Engineer: The target is an archaeal Hsp20/alpha crystallin family protein.

Target sequence: MPENEASASSDSTEIMAKKQGDKSLAEKSQEIWYRVHPRHSFDFDAKAGEFHVVFELPGVPRENITLKVLPTMYDLRARREHTLFTATHYFPYEVDVDQVEAKYEEGLLTIKGAFKDKLADAVNIKLE

Starting minibinder: DEEYLEEVEEEFDDDEEAYEAWDRWIEEVKRAIESAGLVPLKVEFEFDDGRNLLRLRVRREDD

Folding the sequences together gives this model.
Amino acid sequence: MPENEASASSDSTEIMAKKQGDKSLAEKSQEIWYRVHPRHSFDFDAKAGEFHVVFELPGVPRENITLKVLPTMYDLRARREHTLFTATHYFPYEVDVDQVEAKYEEGLLTIKGAFKDKLADAVNIKLE
Amino acid sequence: DEEYLEEVEEEFDDDEEAYEAWDRWIEEVKRAIESAGLVPLKVEFEFDDGRNLLRLRVRREDD
């Protein structure tokens, strides 16, 4: 029941709708109360030049996830109601951003990609 | 038989300290591997609630 009693008056109904029609409830629903570093793992294989990141983001809707990747670092922001999950970390080697793929299912964000260089492609230089 | 497995775990008083140490840990491991002439077969880092875990499997270059 609204705060005002429903006395069956159309004027009362319109007044109540105007009181609730302002943007204040939507603005309060977007406030961040907690900032959290999510549980995650990072794997890499320097010879193959591949990496894999998994973040646990329980209850985060996909549309609330922003992942930005530069060759040297990534930035993750993910919002669950009033909780903001954040992670900003450097890569151990420069990443080829065109090869980065991300998938989100069942509260797990999986990021896979490749480094620009890999040890398997290294060339021995003969000294003279 | 020249393969090594090493696990290192460090626990911090709070997860913000562990979080801030993450990038330093990765860089230190990278430098150690490169200076020792070892080839990493698998490097795994895990962050969980103020705790960092490293699992490192390496072999010598000669393989």

All structures and binding effects here are computed, not measured.

Identify the impact of p.Glu16Leu/p.Glu46Ser/p.Asp48Leu on binding.

Analyst: Predicted binding strength falls sharply. In the starting binder, Glu16 on the helix hydrogen-bonds to target His37, while Glu46 and Asp48 on the second strand form salt bridges with target Arg39. The replacements are uncharged, and the mutant has no reliable docked position. Losing those polar pairings is a plausible cause, though the edits can't be separated.

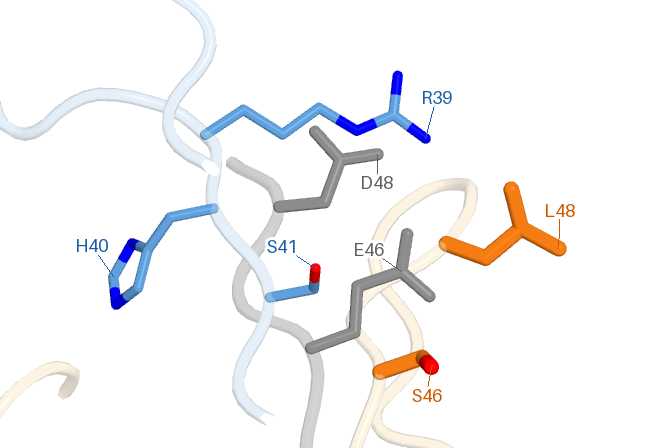
The p.Glu46Ser and p.Asp48Leu edits, overlaid on the earlier pose near target Arg39, His40 and Ser41, with old side chains gray, new ones orange and target residues blue. In every panel, a dashed line is a polar contact in that particular model; some don't hold up in repeat predictions, and the text doesn't count them.

Engineer: Does p.Lys30Leu/p.Asp48Arg/p.Asp63Gln bind better or worse than the starting design?

Analyst: Better, as predicted, so all three edits carry forward. On the binder's helix, Lys30 hydrogen-bonded to the backbone of target Pro92 and lay against Tyr93. Leu30 rests against both and adds target Phe44, a patch suited to a hydrophobic side chain. Binder Arg48 puts a like charge beside target Arg39 but forms a salt bridge with target Glu56, and binder Asp49 takes over from Glu46 in pairing with Arg39. Loop position 63 has no lasting target contact either way. No single edit can be credited.

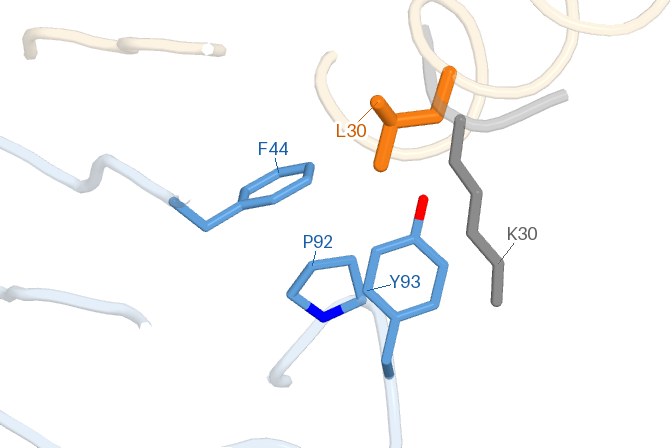
The p.Lys30Leu edit with target Phe44, Pro92 and Tyr93.

Engineer: How's binding affected by p.Asp23Glu/p.Glu44Gln/p.Asp49Gln?

Analyst: Negatively, in the prediction. The binder's helical Asp23 hydrogen-bonds to target His89 and the Tyr90 backbone, nestling against both residues; the longer Glu23 only grazes target Thr88. Binder Gln49 gives up the salt bridge to target Arg39, while Gln44 stays against target Asp43. Binder Tyr19 and Leu30 also lose contacts, and new ones from Glu16 and Glu46 apparently don't compensate.

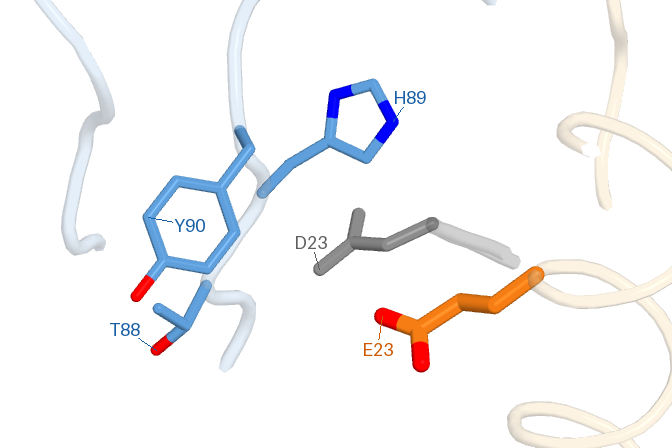
The p.Asp23Glu edit with target Thr88, His89 and Tyr90.

Engineer: What does p.Tyr19His/p.Trp22Phe/p.Val43Met do to binding strength?

Analyst: It is predicted to drop steeply, with no dependable pose. Binder Tyr19 lies against target His37, Ala87 and His89 and hydrogen-bonds to the Thr88 backbone, a reach histidine may lack. Binder Trp22 touches target His40 and His89, and Val43 pairs backbones with target Phe44 and leans on it. With both helix and strand altered, the cause stays open.

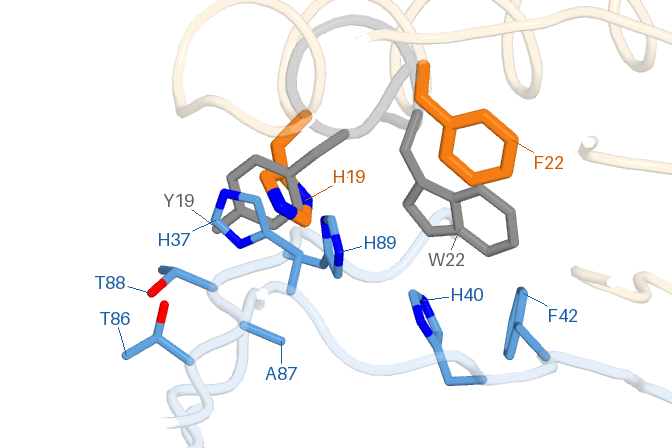
The p.Tyr19His and p.Trp22Phe edits, overlaid on the earlier pose near target His37, His40, Thr88 and His89.

Engineer: I'm considering p.Pro40Val. Is it better or worse than the best design so far?

Analyst: Much worse; the prediction finds no convincing complex. Binder Pro40, on the second strand, only brushes target Ala46, so contacts don't explain this. Proline's rigid ring may help shape that strand.

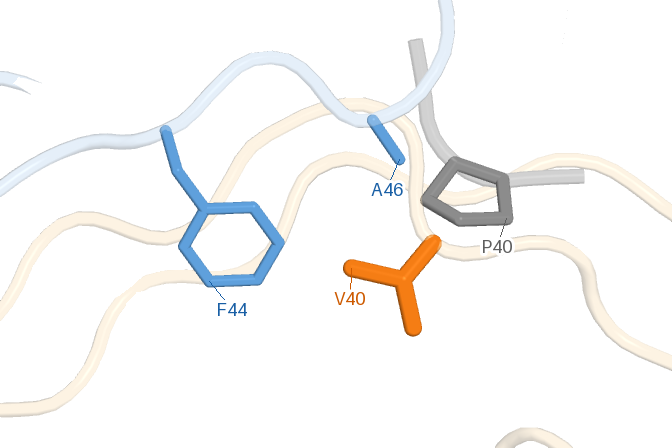
The p.Pro40Val edit with target Phe44 and Ala46.

Engineer: How does binding respond to p.Asp23Tyr/p.Phe45Ser?

Analyst: Very negatively in the model, which can't place the binder reliably. A bulky ring replaces binder Asp23, the compact hydrogen-bond partner of target His89 and Tyr90. Binder Phe45 pairs with target Phe42 through its backbone. Serine could do that too, but it may support the strand and fold less well. Either edit could be responsible.

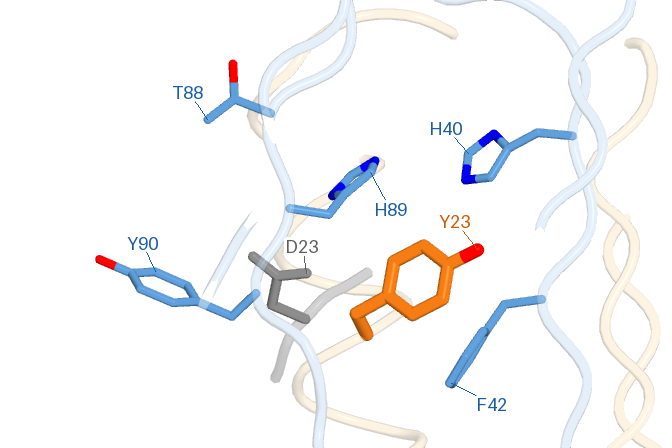
The p.Asp23Tyr edit, overlaid on the earlier pose near target Thr88, His89 and Tyr90.

Engineer: Identify the effect of p.Trp22Phe alone.

Analyst: Computed binding strength decreases. Binder Phe22 touches target His40 and His89 just as tryptophan did. Elsewhere, binder Asp23 no longer rests on target Tyr90, and Phe47 leaves target Pro38, although Asp49 closes in on target Arg39 and Arg48's like-charge encounter disappears. The smaller ring may let the binder settle differently. Trp22 stays in the best design so far.

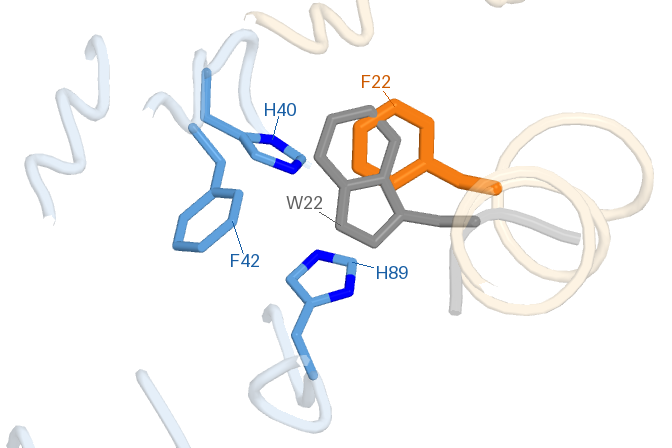
The p.Trp22Phe edit with target His40, Phe42 and His89.

Engineer: Would p.Leu30Trp bind better or worse?

Analyst: Far worse, by prediction, with no trustworthy pose. Binder Leu30 sits against target Phe44, Pro92 and Tyr93. That site accommodates the slimmer lysine and leucine, so tryptophan's rigid double ring is probably too bulky.

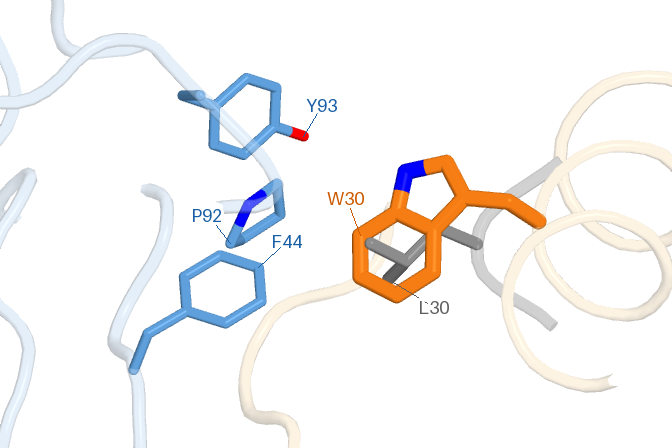
The p.Leu30Trp edit with target Phe44, Pro92 and Tyr93.

Engineer: How's binding affected by p.Asp49Val?

Analyst: Very negatively, according to the model, and the docking becomes uncertain. The binder's loop residue Asp49 forms a salt bridge with target Arg39, which valine can't. That likely matters with binder Arg48 adding positive charge next door, and a branched side chain may also suit the loop poorly.

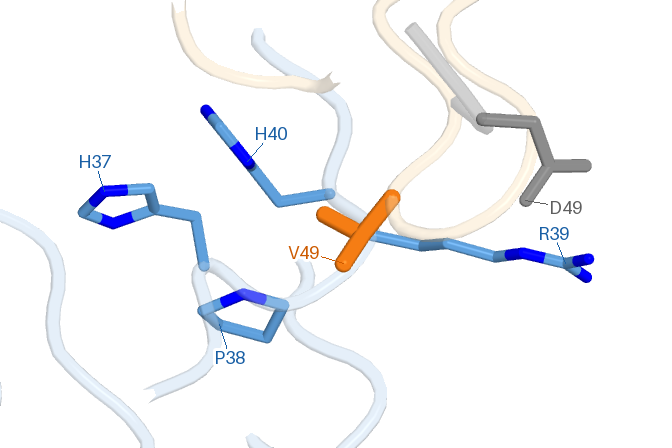
The p.Asp49Val edit, overlaid on the earlier pose near target His37, Pro38, Arg39 and His40.

Engineer: What is the impact of p.Val8Ala?

Analyst: Predicted binding strength increases, and Ala8 is kept. Neither side chain at this position on the binder's first strand has a sustained target contact, so the interface offers no explanation.

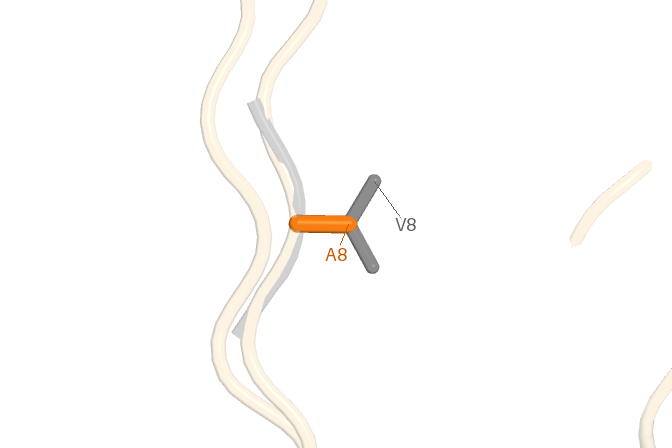
The p.Val8Ala edit, with no target residue near enough to draw.

Engineer: Is p.Val43Ala/p.Phe47Leu better or worse than the best design so far?

Analyst: Much worse; no reliable complex is predicted. Both binder residues belong to the strand that pairs with the target's, Val43 opposite target Phe44 and Phe47 opposite target His40. Val43 also leans on Phe44, and Phe47 covers target His37, Pro38 and His40. Backbone hydrogen bonds remain chemically possible, so I suspect the lost side-chain surface, at either position or both.

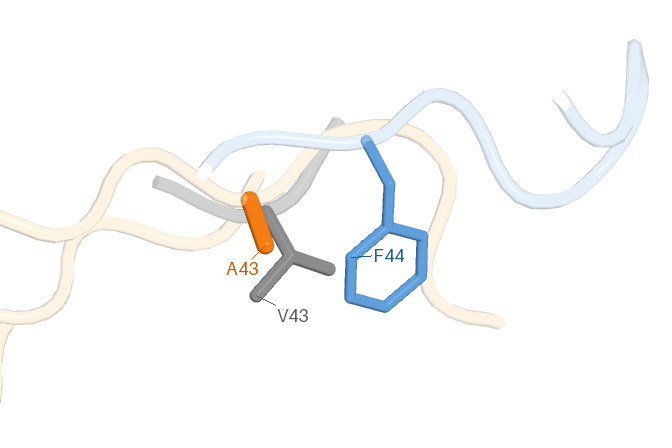
The p.Val43Ala edit, overlaid on the earlier pose near target Phe44.

Engineer: How does p.Glu44Arg affect binding?

Analyst: Positively, in the model, and Arg44 carries forward. Glu44, on the binder's pairing strand, lay against target Asp43, acid beside acid. Arginine keeps the contact and adds a salt bridge, so complementary charge is the likely reason.

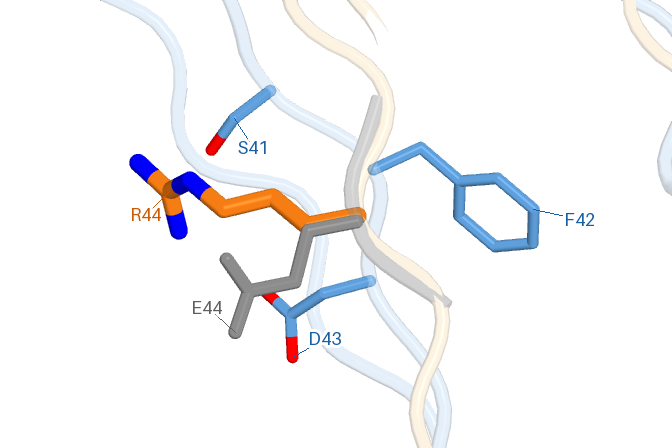
The p.Glu44Arg edit with target Ser41, Phe42 and Asp43.

Engineer: Identify the impact of p.Glu11Val/p.Trp22Phe.

Analyst: Binding strength is predicted to rise, and both edits are kept. Position 11, on the binder's first strand, has no persistent target contact before or after, and Phe22 still meets target His40 and His89. Contacts don't explain the gain. Since p.Trp22Phe alone did worse earlier, the difference may come from Val11 or from the Ala8 and Arg44 now present.

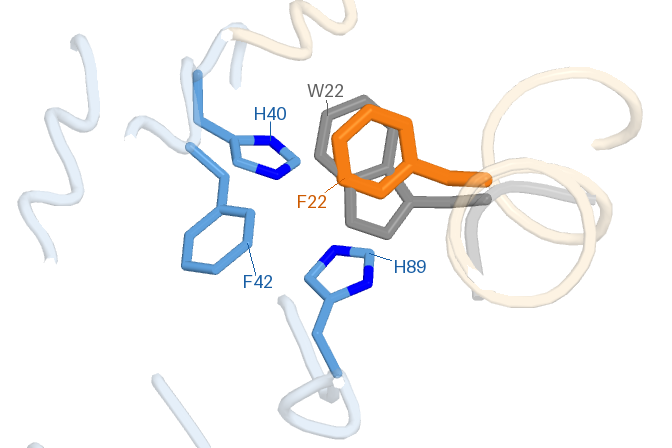
The p.Trp22Phe edit with target His40, Phe42 and His89.

Engineer: I'm weighing p.Leu54Ser. Better or worse?

Analyst: Better; modelled binding improves, making this the best design so far. Position 54, on the binder's third strand, stays clear of the target with either residue. Binder Lys42 gains a salt bridge to target Asp45, while Leu30 parts from target Pro92 and Tyr93. Any benefit seems indirect, perhaps a small shift in how the binder sits.

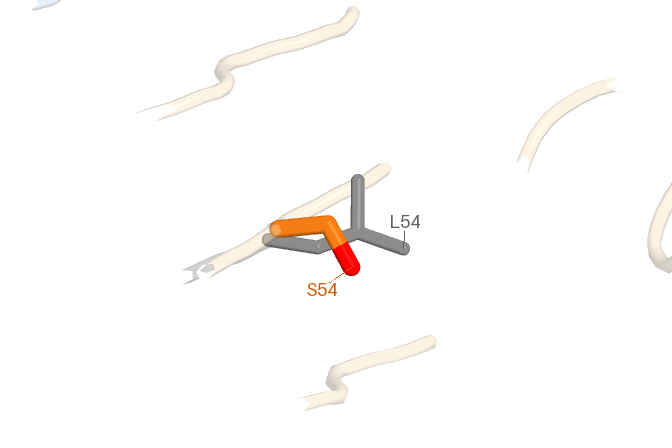
The p.Leu54Ser edit, with no target residue near enough to draw.

Engineer: How's binding affected by p.Asp23Glu/p.Arg48Glu?

Analyst: Very negatively, as computed. Binder Glu48 swaps the like-charge encounter with target Arg39 for a salt bridge, which looks favorable. But binder Glu23 loses the hydrogen bonds to target His89 and Tyr90 and merely skims Thr88 and His89. That echoes the earlier Glu23 mutant and makes it the likelier culprit, though neither edit is isolated.

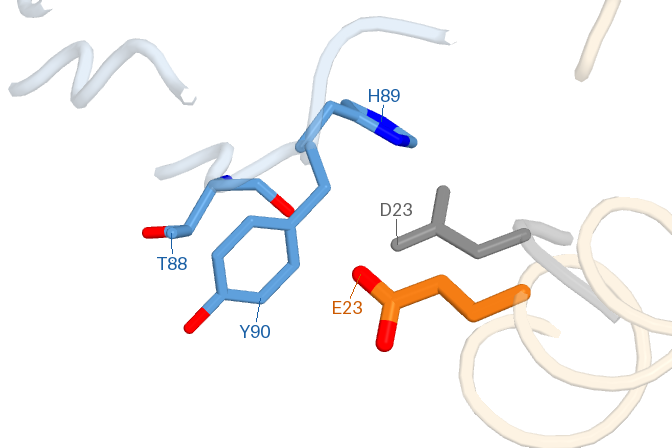
The p.Asp23Glu edit with target Thr88, His89 and Tyr90.

Engineer: What does p.Asp23Asn do to binding strength?

Analyst: It falls greatly in the prediction. Binder Asn23 still hydrogen-bonds to target His89, but loses the bond to the Tyr90 backbone and the snug fit against both residues. Binder Leu30 regains target Pro92, to little avail. Asparagine is about aspartate's size, so with the glutamate and tyrosine mutants this suggests the site needs both short reach and a carboxylate.

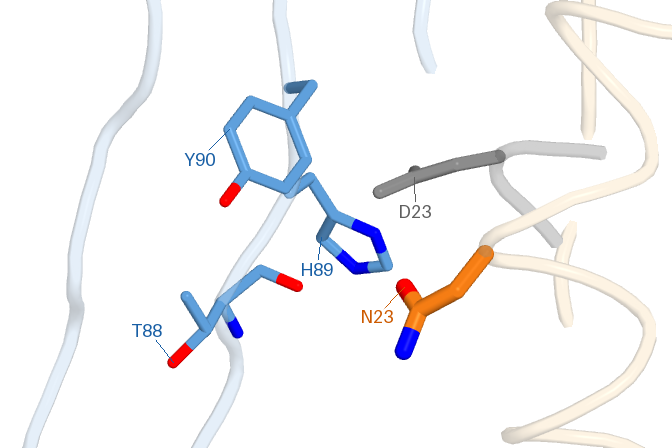
The p.Asp23Asn edit with target Thr88, His89 and Tyr90.

Engineer: Does p.Pro40Ala/p.Phe45Thr/p.Glu46His bind better or worse than the best design so far?

Analyst: Far worse, with no dependable pose predicted. All three edits fall on the binder's pairing strand. Pro40 lightly touches target Ala46, Phe45 shares backbone hydrogen bonds with target Phe42, and Glu46 skims target His40 and Ser41. Those side-chain contacts are too slight to explain it. Earlier mutants replacing Pro40 or Phe45 also fared badly, hinting at structural roles.

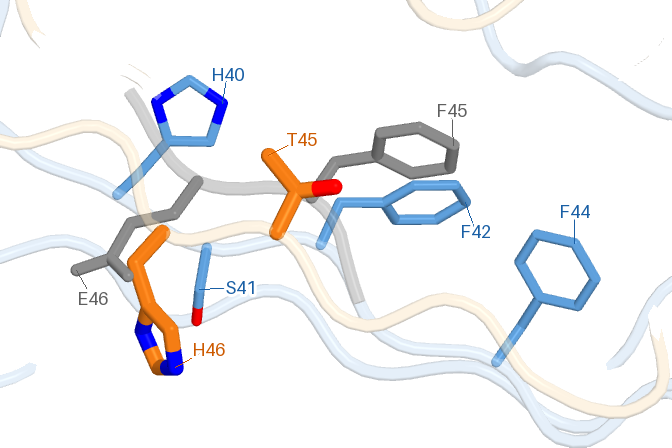
The p.Phe45Thr and p.Glu46His edits, overlaid on the earlier pose near target His40, Ser41, Phe42 and Phe44.

Engineer: Which design is best overall?

Analyst: The one carrying p.Val8Ala/p.Glu11Val/p.Trp22Phe/p.Lys30Leu/p.Glu44Arg/p.Asp48Arg/p.Leu54Ser/p.Asp63Gln. It is predicted to bind far better than the start, with a confidently modelled interface.

Final sequence: DEEYLEEAEEVFDDDEEAYEAFDRWIEEVLRAIESAGLVPLKVRFEFRDGRNLSRLRVRREDQ

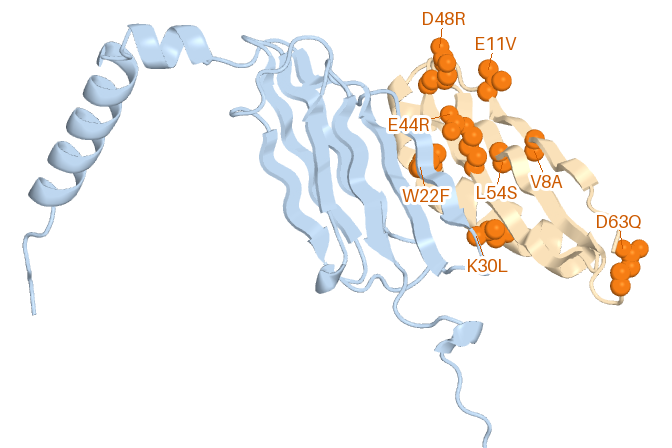
The whole final complex, with the target pale blue, the binder pale orange and side chains that differ from the start as orange spheres.

Engineer: What does this target want from a binder?

Analyst: The predictions favor a strand that pairs with the target's and a helix alongside it. Binder Leu41, Val43, Phe45 and Phe47 make backbone hydrogen bonds to target Ala46, Phe44, Phe42 and His40, respectively. Hydrophobic Val43 and aromatic Phe47 add side-chain contact. Positive binder residues at 42 and 44 suit target Asp45 and Asp43, and an acid at 49 suits target Arg39.

On the binder's helix, the clearest preference is aspartate at 23, facing target His89 and Tyr90. Around it, Glu16 hydrogen-bonds to target His37, Tyr19 spans His37 to His89, an aromatic ring at 22 meets His40 and His89, and Ile26 rests on Pro92. Whether tryptophan or phenylalanine is better at 22 remains unsettled.

The predictions argue against lengthening or neutralizing binder Asp23, removing the acid at 49, putting tryptophan at 30 or replacing Pro40. Mutants that shrink Tyr19, Val43, Phe45 or Phe47 also fare badly, though always in combination with other edits. Smaller residues at 8 and 54 are favored despite making no steady target contact, so positions outside the interface deserve attention too.